# Reshaping a minibinder against a STAS domain protein

The starting design is a 90-residue minibinder that rests two helices and a loop against a STAS domain-containing protein from Rhodobacterales.

Target: MTTNPPPYHLAAVMTPEDCEKLHGYLNAAYESAIMINCGAVTRLPGLAAQLLVMAHKSWQQRGFDFALSDISPACADSLETLGLQQLLAQKGAAE

Starting design: SSEEEEEELEELEVALMRKYQKLLSEEGYDPDEPVPPEIRERLSKYIPVPEGVSNATLAYLIMKRYEELVEAGRKEEAIEYIRAALEILS

Computed backbone of the complex, before any changes:
Amino acid sequence: MTTNPPPYHLAAVMTPEDCEKLHGYLNAAYESAIMINCGAVTRLPGLAAQLLVMAHKSWQQRGFDFALSDISPACADSLETLGLQQLLAQKGAAE
Amino acid sequence: SSEEEEEELEELEVALMRKYQKLLSEEGYDPDEPVPPEIRERLSKYIPVPEGVSNATLAYLIMKRYEELVEAGRKEEAIEYIRAALEILS
């Protein structure tokens, strides 16, 4: 691992406890690049989506890489329904 | 009715998410800045908002409280809460 952080893996359906763990991880990783693996996701709850939306902007404006990887079709559908398409465009994550 | 409440909750959750997207993309909202004192004071009637908490953490706290109310079956209270949050964020 030289420039790519180990992925943080989302659960298939994030419980409130899972979302709290994700929040803690984001806080702990505040000054490092982040990769969130979405491959297991069958439904992305709003609480998890909110964390990702805010983190995406925060990391981007501070100049750290933020990426979602292995985005499942279900995860993509959730993001699009919520109007969060910018998270799907990994290559366009930096403005 | 309970069905009407469930529909409204779903609409309000989407509205809250879209409100934050608009703030972030169109209004120069900075997730890393501390919550403005006026916003913190107004929201403190509904949830604890510690001094110095970032806008990103507030967004999480708002949605977390919403989920807590819904999980507890307190749907009418959740509706009033989210409507108030949307007004405060306007």

The binder's first helix lays M17, Y20 and L24 across a largely nonpolar surface that includes the target's V53, M54, L82 and L84. Its third helix covers the target's L47 and reaches E20, while D32 in the binder's loop pairs with the target's R62.

All structures and binding changes here are computed predictions, not experimental observations. Each mutant is built on the working design, the best so far, and replaces it only by doing better.

## A56P

A56P is predicted to weaken binding sharply. The binder's A56 sits in the third helix against the target's M54, and with proline there, no reliable complex emerges. Proline lacks the backbone hydrogen that helical bonding needs, so it may distort this stretch.

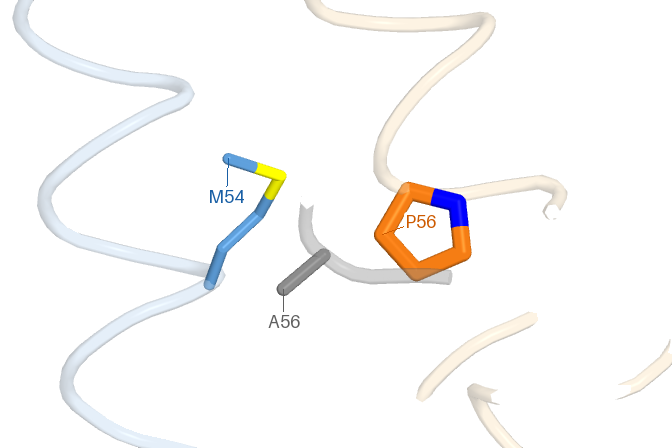
A56P beside the target's M54, with the old side chain gray, the new one orange and target residues blue. The close-ups each come from a single predicted structure, whose polar contacts are dashed; some don't hold up in repeat predictions, and the text doesn't count them.

## M17T, Y60S and E67F

Predicted affinity following M17T, Y60S and E67F turns out far lower, and the binder's placement becomes uncertain. M17 ordinarily meets the target's A49, Q50, L82 and L84, while Y60 spans E20, H23, L47 and L51, and E67 leans on L47. Shrinking two broad contacts is a plausible cause, though the replacements cannot be judged separately.

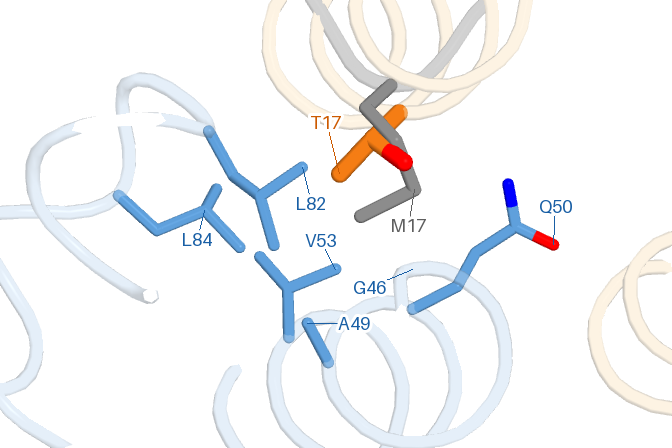
M17T amid target residues including A49, Q50, L82 and L84.

## M17I

In this model, M17I appears to leave the binder better at binding the target. Isoleucine keeps the first helix's contacts with the target's L82 and L84, and trades A49 and Q50 for G46. Its branched, less flexible side chain may settle more readily against the leucines. This mutant becomes the working design.

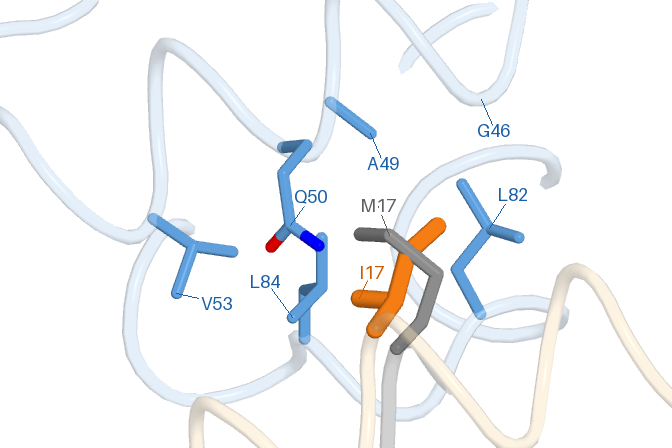
M17I with the target's G46, A49, Q50, L82 and L84.

## D32F, A56L and K64N

Together, D32F, A56L and K64N greatly weaken predicted binding. The binder's D32 hydrogen-bonds to the target's Y30, S58 and Q61 and forms a salt bridge with R62; phenylalanine occupies the same area but can make none of those bonds. N64 forfeits lysine's salt bridge to the target's E20, while L56 still meets M54. The lost polar pairings probably outweigh a few contacts gained elsewhere.

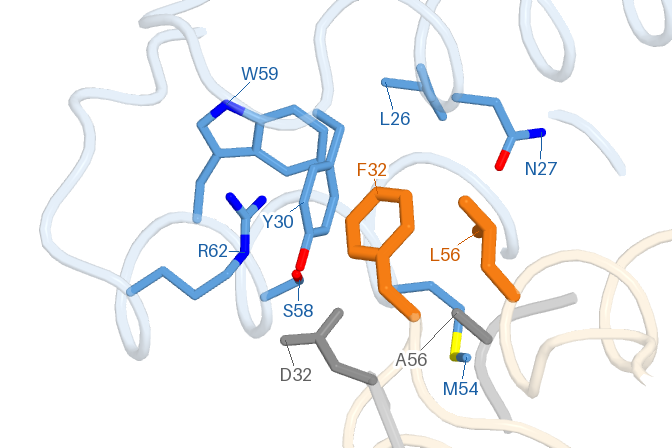
D32F and A56L near the target's Y30, M54, S58, W59 and R62.

## M63A

Computed affinity following M63A turns out lower. Methionine in the third helix covers the target's G46 and L47, whereas alanine reaches only L47. The binder's Y60 also loses its hold on the target's E20, and E67 its hydrogen bond to the L47 backbone, suggesting that methionine helps seat its neighbors.

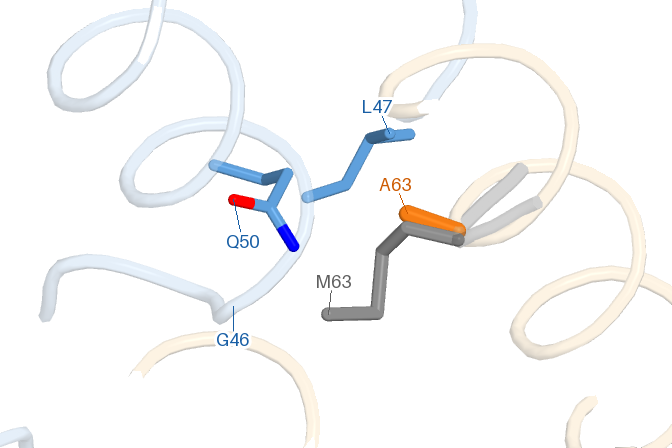
M63A beside the target's G46, L47 and Q50.

## V14A, L16V and Q21A

In this model, V14A, L16V and Q21A appear to make the binder better at binding. All three shorten side chains in the first helix. A14 now only grazes the target's L82, and V16 stays marginal at Q50. A21 surrenders contact with the target's V53 and hydrogen bonds to Q86 and the G83 backbone, barely reaching L84.

Meanwhile, the binder's I17 gains contact with the target's Q50. The trimmed helix may sit more comfortably, but no single replacement can take the credit. All three enter the working design.

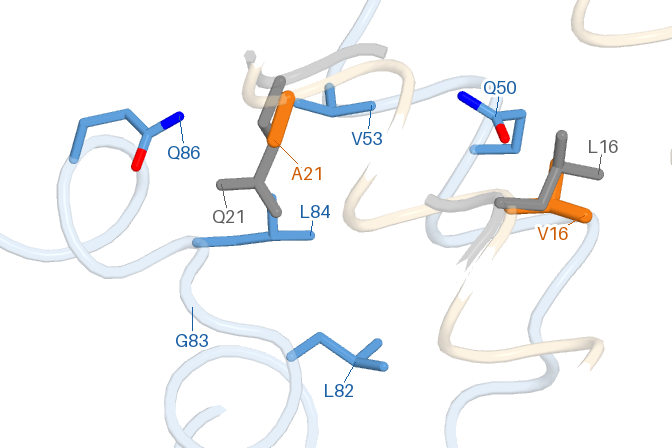
Q21A and L16V with the target's Q50, V53, G83, L84 and Q86.

## E13T, Y20H and E71I

E13T, Y20H and E71I have essentially no effect on predicted binding. The binder's H20 preserves tyrosine's contacts with the target's Q50 and M54 and adds a hydrogen bond to Q50. T13 draws back from the target's G46, and position 71 still just brushes P16. A smaller ring seems adequate here, but the working design stays as it is.

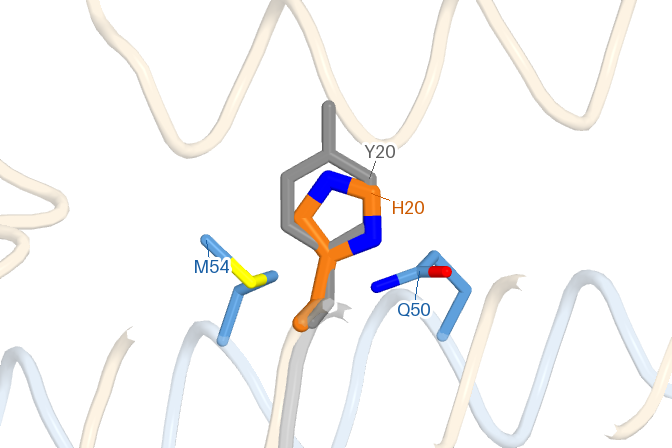
Y20H next to the target's Q50 and M54.

## R18F, D32S and M63F

Modelled affinity following R18F, D32S and M63F turns out much lower, with no dependable binding arrangement. The binder's R18 normally touches the target's L82 and hydrogen-bonds to the T81 backbone, a bond phenylalanine's ring cannot supply. S32 lacks the charge to pair with the target's R62, and F63 puts a rigid ring where methionine meets L47. Any of these could contribute.

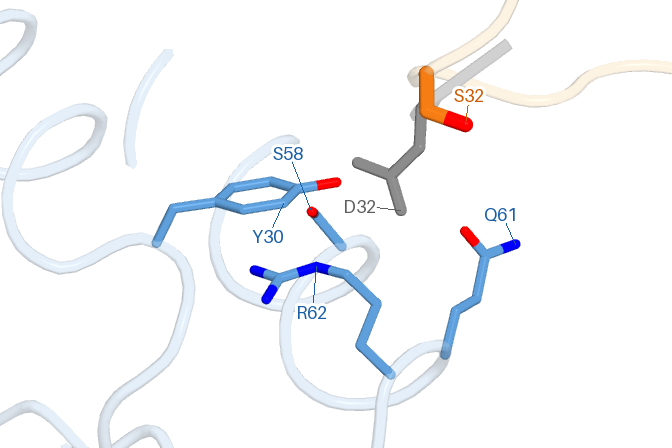
D32S among the target's Y30, S58, Q61 and R62.

## A14V, I17Q and E67Q

In this model, A14V, I17Q and E67Q appear to leave the binder far worse at binding. Of isoleucine's partners on the target, Q17 keeps only L82, and its polar amide seems a poor match for leucines. Q67 loses the hydrogen bond to the target's L47 backbone, and V14 finds no lasting contact. Bonds from the binder's R18 to T81 and from D32 to Y30 also disappear.

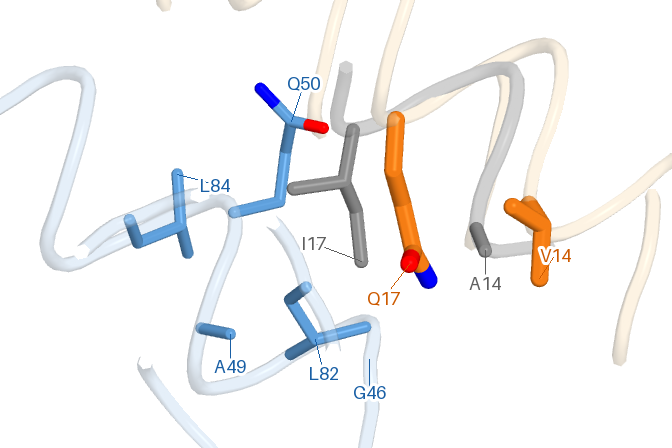
I17Q and A14V near the target's G46, Q50, L82 and L84.

## L24R, A59V and Y60H

L24R, A59V and Y60H are expected to weaken binding severely, and the model cannot place this mutant with confidence. The binder's L24 lies against the target's V53, M54 and K57, so arginine brings positive charge to a greasy spot beside a lysine. V59 adds bulk facing the target's Q50 and M54, and H60 may fall short of tyrosine's reach to E20.

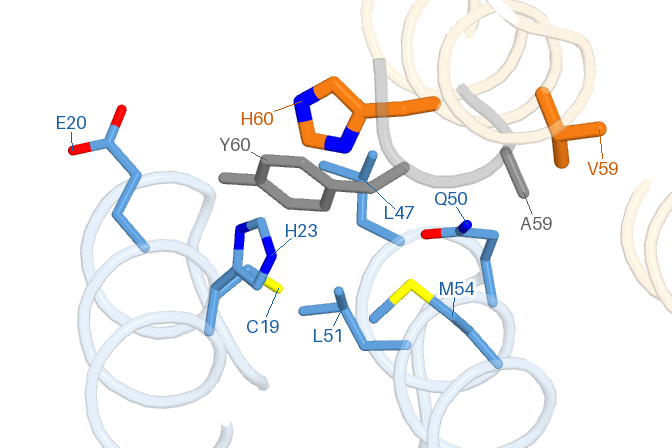
Y60H and A59V with the target's E20, H23, L47, Q50, L51 and M54.

## A59Q

Predicted affinity following A59Q turns out far lower. Glutamine meets the target's Q50 and M54 just as alanine does, but the binder's Y20 loses Q50, and Y60 loses both its contact and its hydrogen bond with the target's E20. This third-helix position probably has too little room for a long side chain.

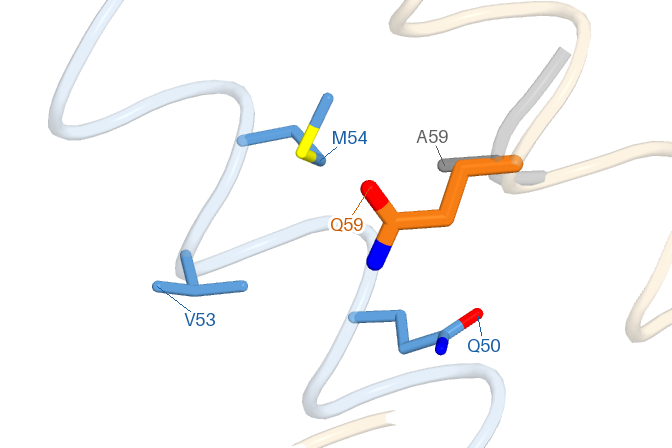
A59Q facing the target's Q50, V53 and M54.

## R18M, M63F and K64Y

In this model, R18M, M63F and K64Y appear to leave the binder much worse at binding. F63 actually touches more of the target, adding G46 and Q50 to L47, and Y64 reaches P16 while exchanging the E20 salt bridge for a hydrogen bond. However, M18 drops the bond to the target's T81, and the binder's I17 and Y60 lose Q50 and E20, respectively. The new rings may be displacing more useful contacts.

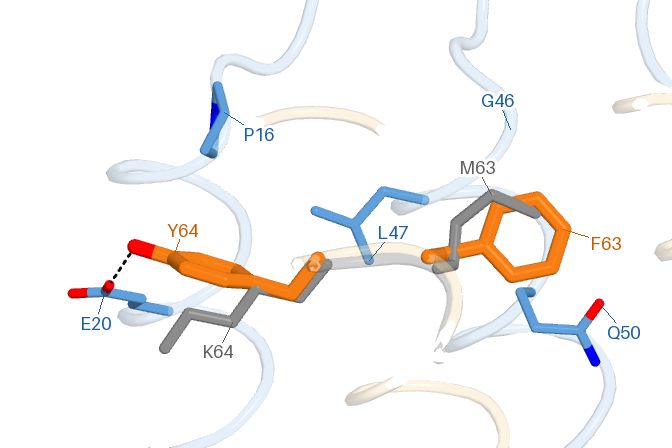
M63F and K64Y beside the target's P16, E20, G46, L47 and Q50.

## Y20F, T57E and E71R

Y20F, T57E and E71R make little difference to predicted binding. The binder's F20 still covers the target's Q50 and M54, so the hydroxyl looks dispensable. E57 gains a hydrogen bond to the target's H23 and R71 settles against P16, while Y60 loses some contact with E20. These shifts may cancel, and none of the replacements is kept.

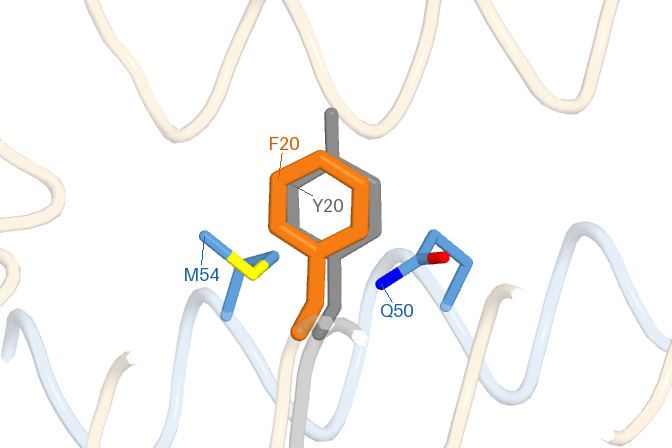
Y20F alongside the target's Q50 and M54.

## Y20F, S25E and E67D

Computed affinity following Y20F, S25E and E67D turns out about unchanged. The binder's F20 again retains both contacts, and E25 only skims the target's K57 and Q86. The shorter D67 nearly leaves the target's L47 and loses its backbone hydrogen bond, which therefore seems nonessential. The working design stands.

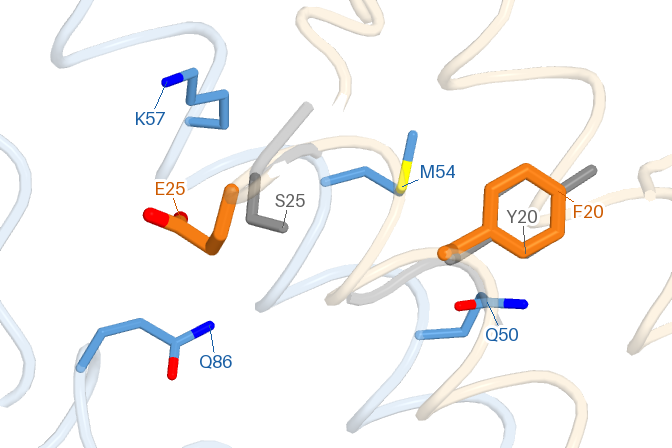
Y20F and S25E with the target's Q50, M54, K57 and Q86.

## E13H, I17M and Y60N

In this model, E13H, I17M and Y60N appear to leave the binder far worse at binding, with no trustworthy position on the target. H13 alters a contact with the target's G46, and M17 restores a residue that the starting design accommodates. Y60N is therefore a likely suspect, since asparagine can hardly span the target's E20, H23, L47 and L51.

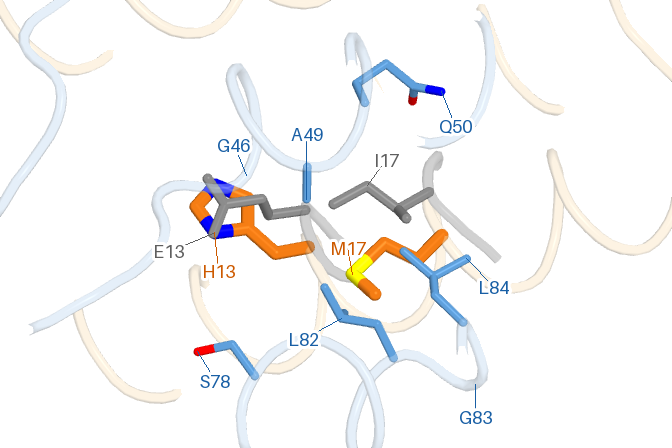
I17M and E13H near the target's G46, Q50, L82 and L84, with the mutant overlaid on the earlier design's pose.

## N55D

N55D is predicted to weaken binding. Both side chains sit at the fringe of the target's M54, so direct contacts do not explain the result. Elsewhere, the binder's I17 loses the target's Q50 and Y60 lets go of E20, although E71 gains P16. The added charge may shift the third helix.

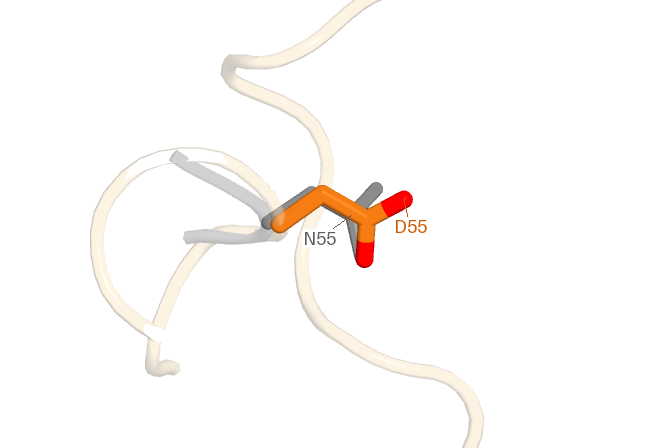
N55D, with no target residue close enough to be drawn.

## E13D, I17L and Y20N

Modelled affinity following E13D, I17L and Y20N turns out much lower, and no convincing complex forms. D13 shortens the side chain that reaches the target's G46, L17 reshapes the contact with L82 and L84, and N20 removes the ring over Q50 and M54. Since histidine and phenylalanine are tolerated at binder position 20, losing the ring may matter, though it is not tested alone.

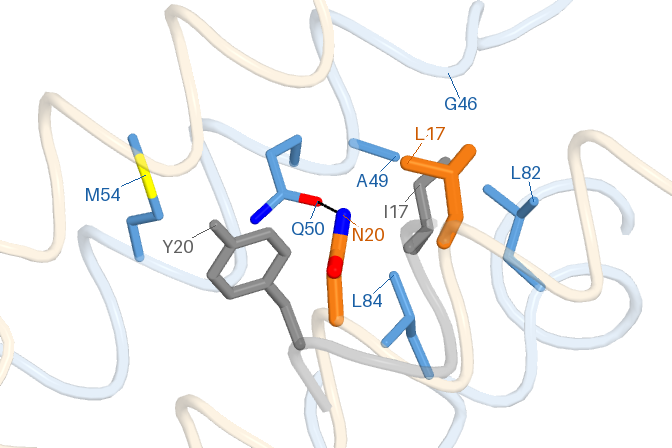
I17L and Y20N with the target's G46, Q50, M54, L82 and L84.

## What this target wants

The best design carries V14A, L16V, M17I and Q21A, and is predicted to bind better than the start.

Final design: SSEEEEEELEELEAAVIRKYAKLLSEEGYDPDEPVPPEIRERLSKYIPVPEGVSNATLAYLIMKRYEELVEAGRKEEAIEYIRAALEILS

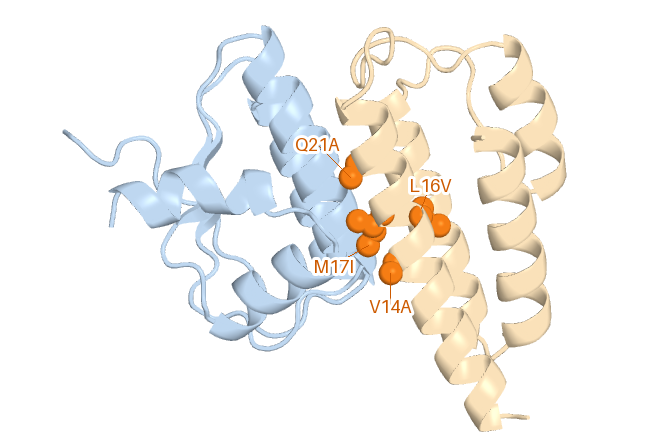
The final complex, with the target pale blue, the binder pale orange and the changed side chains as orange spheres.

On the binder's first helix, the predictions favor isoleucine at 17 against the target's L82 and L84, an aromatic ring at 20 over Q50 and M54, and leucine at 24 beside V53. Short side chains at 14, 16 and 21 are favored as a group.

On the third helix, they favor alanine at 56 and 59 against the target's M54, methionine at 63 over L47, and tyrosine at 60 reaching from L47 to E20. The preferred polar anchors pair the binder's D32 with the target's R62, K64 with E20, and R18 with the T81 backbone. Support for these anchors, and for binder positions 20, 24 and 60, comes from combined replacements and is less certain.

The clearest things to avoid in the binder are proline at 56, glutamine at 59, alanine at 63 and aspartate at 55. The last three all cost Y60 its hydrogen bond to the target's E20, so the predictions favor checking what a replacement does to its neighbors as well as what it touches itself.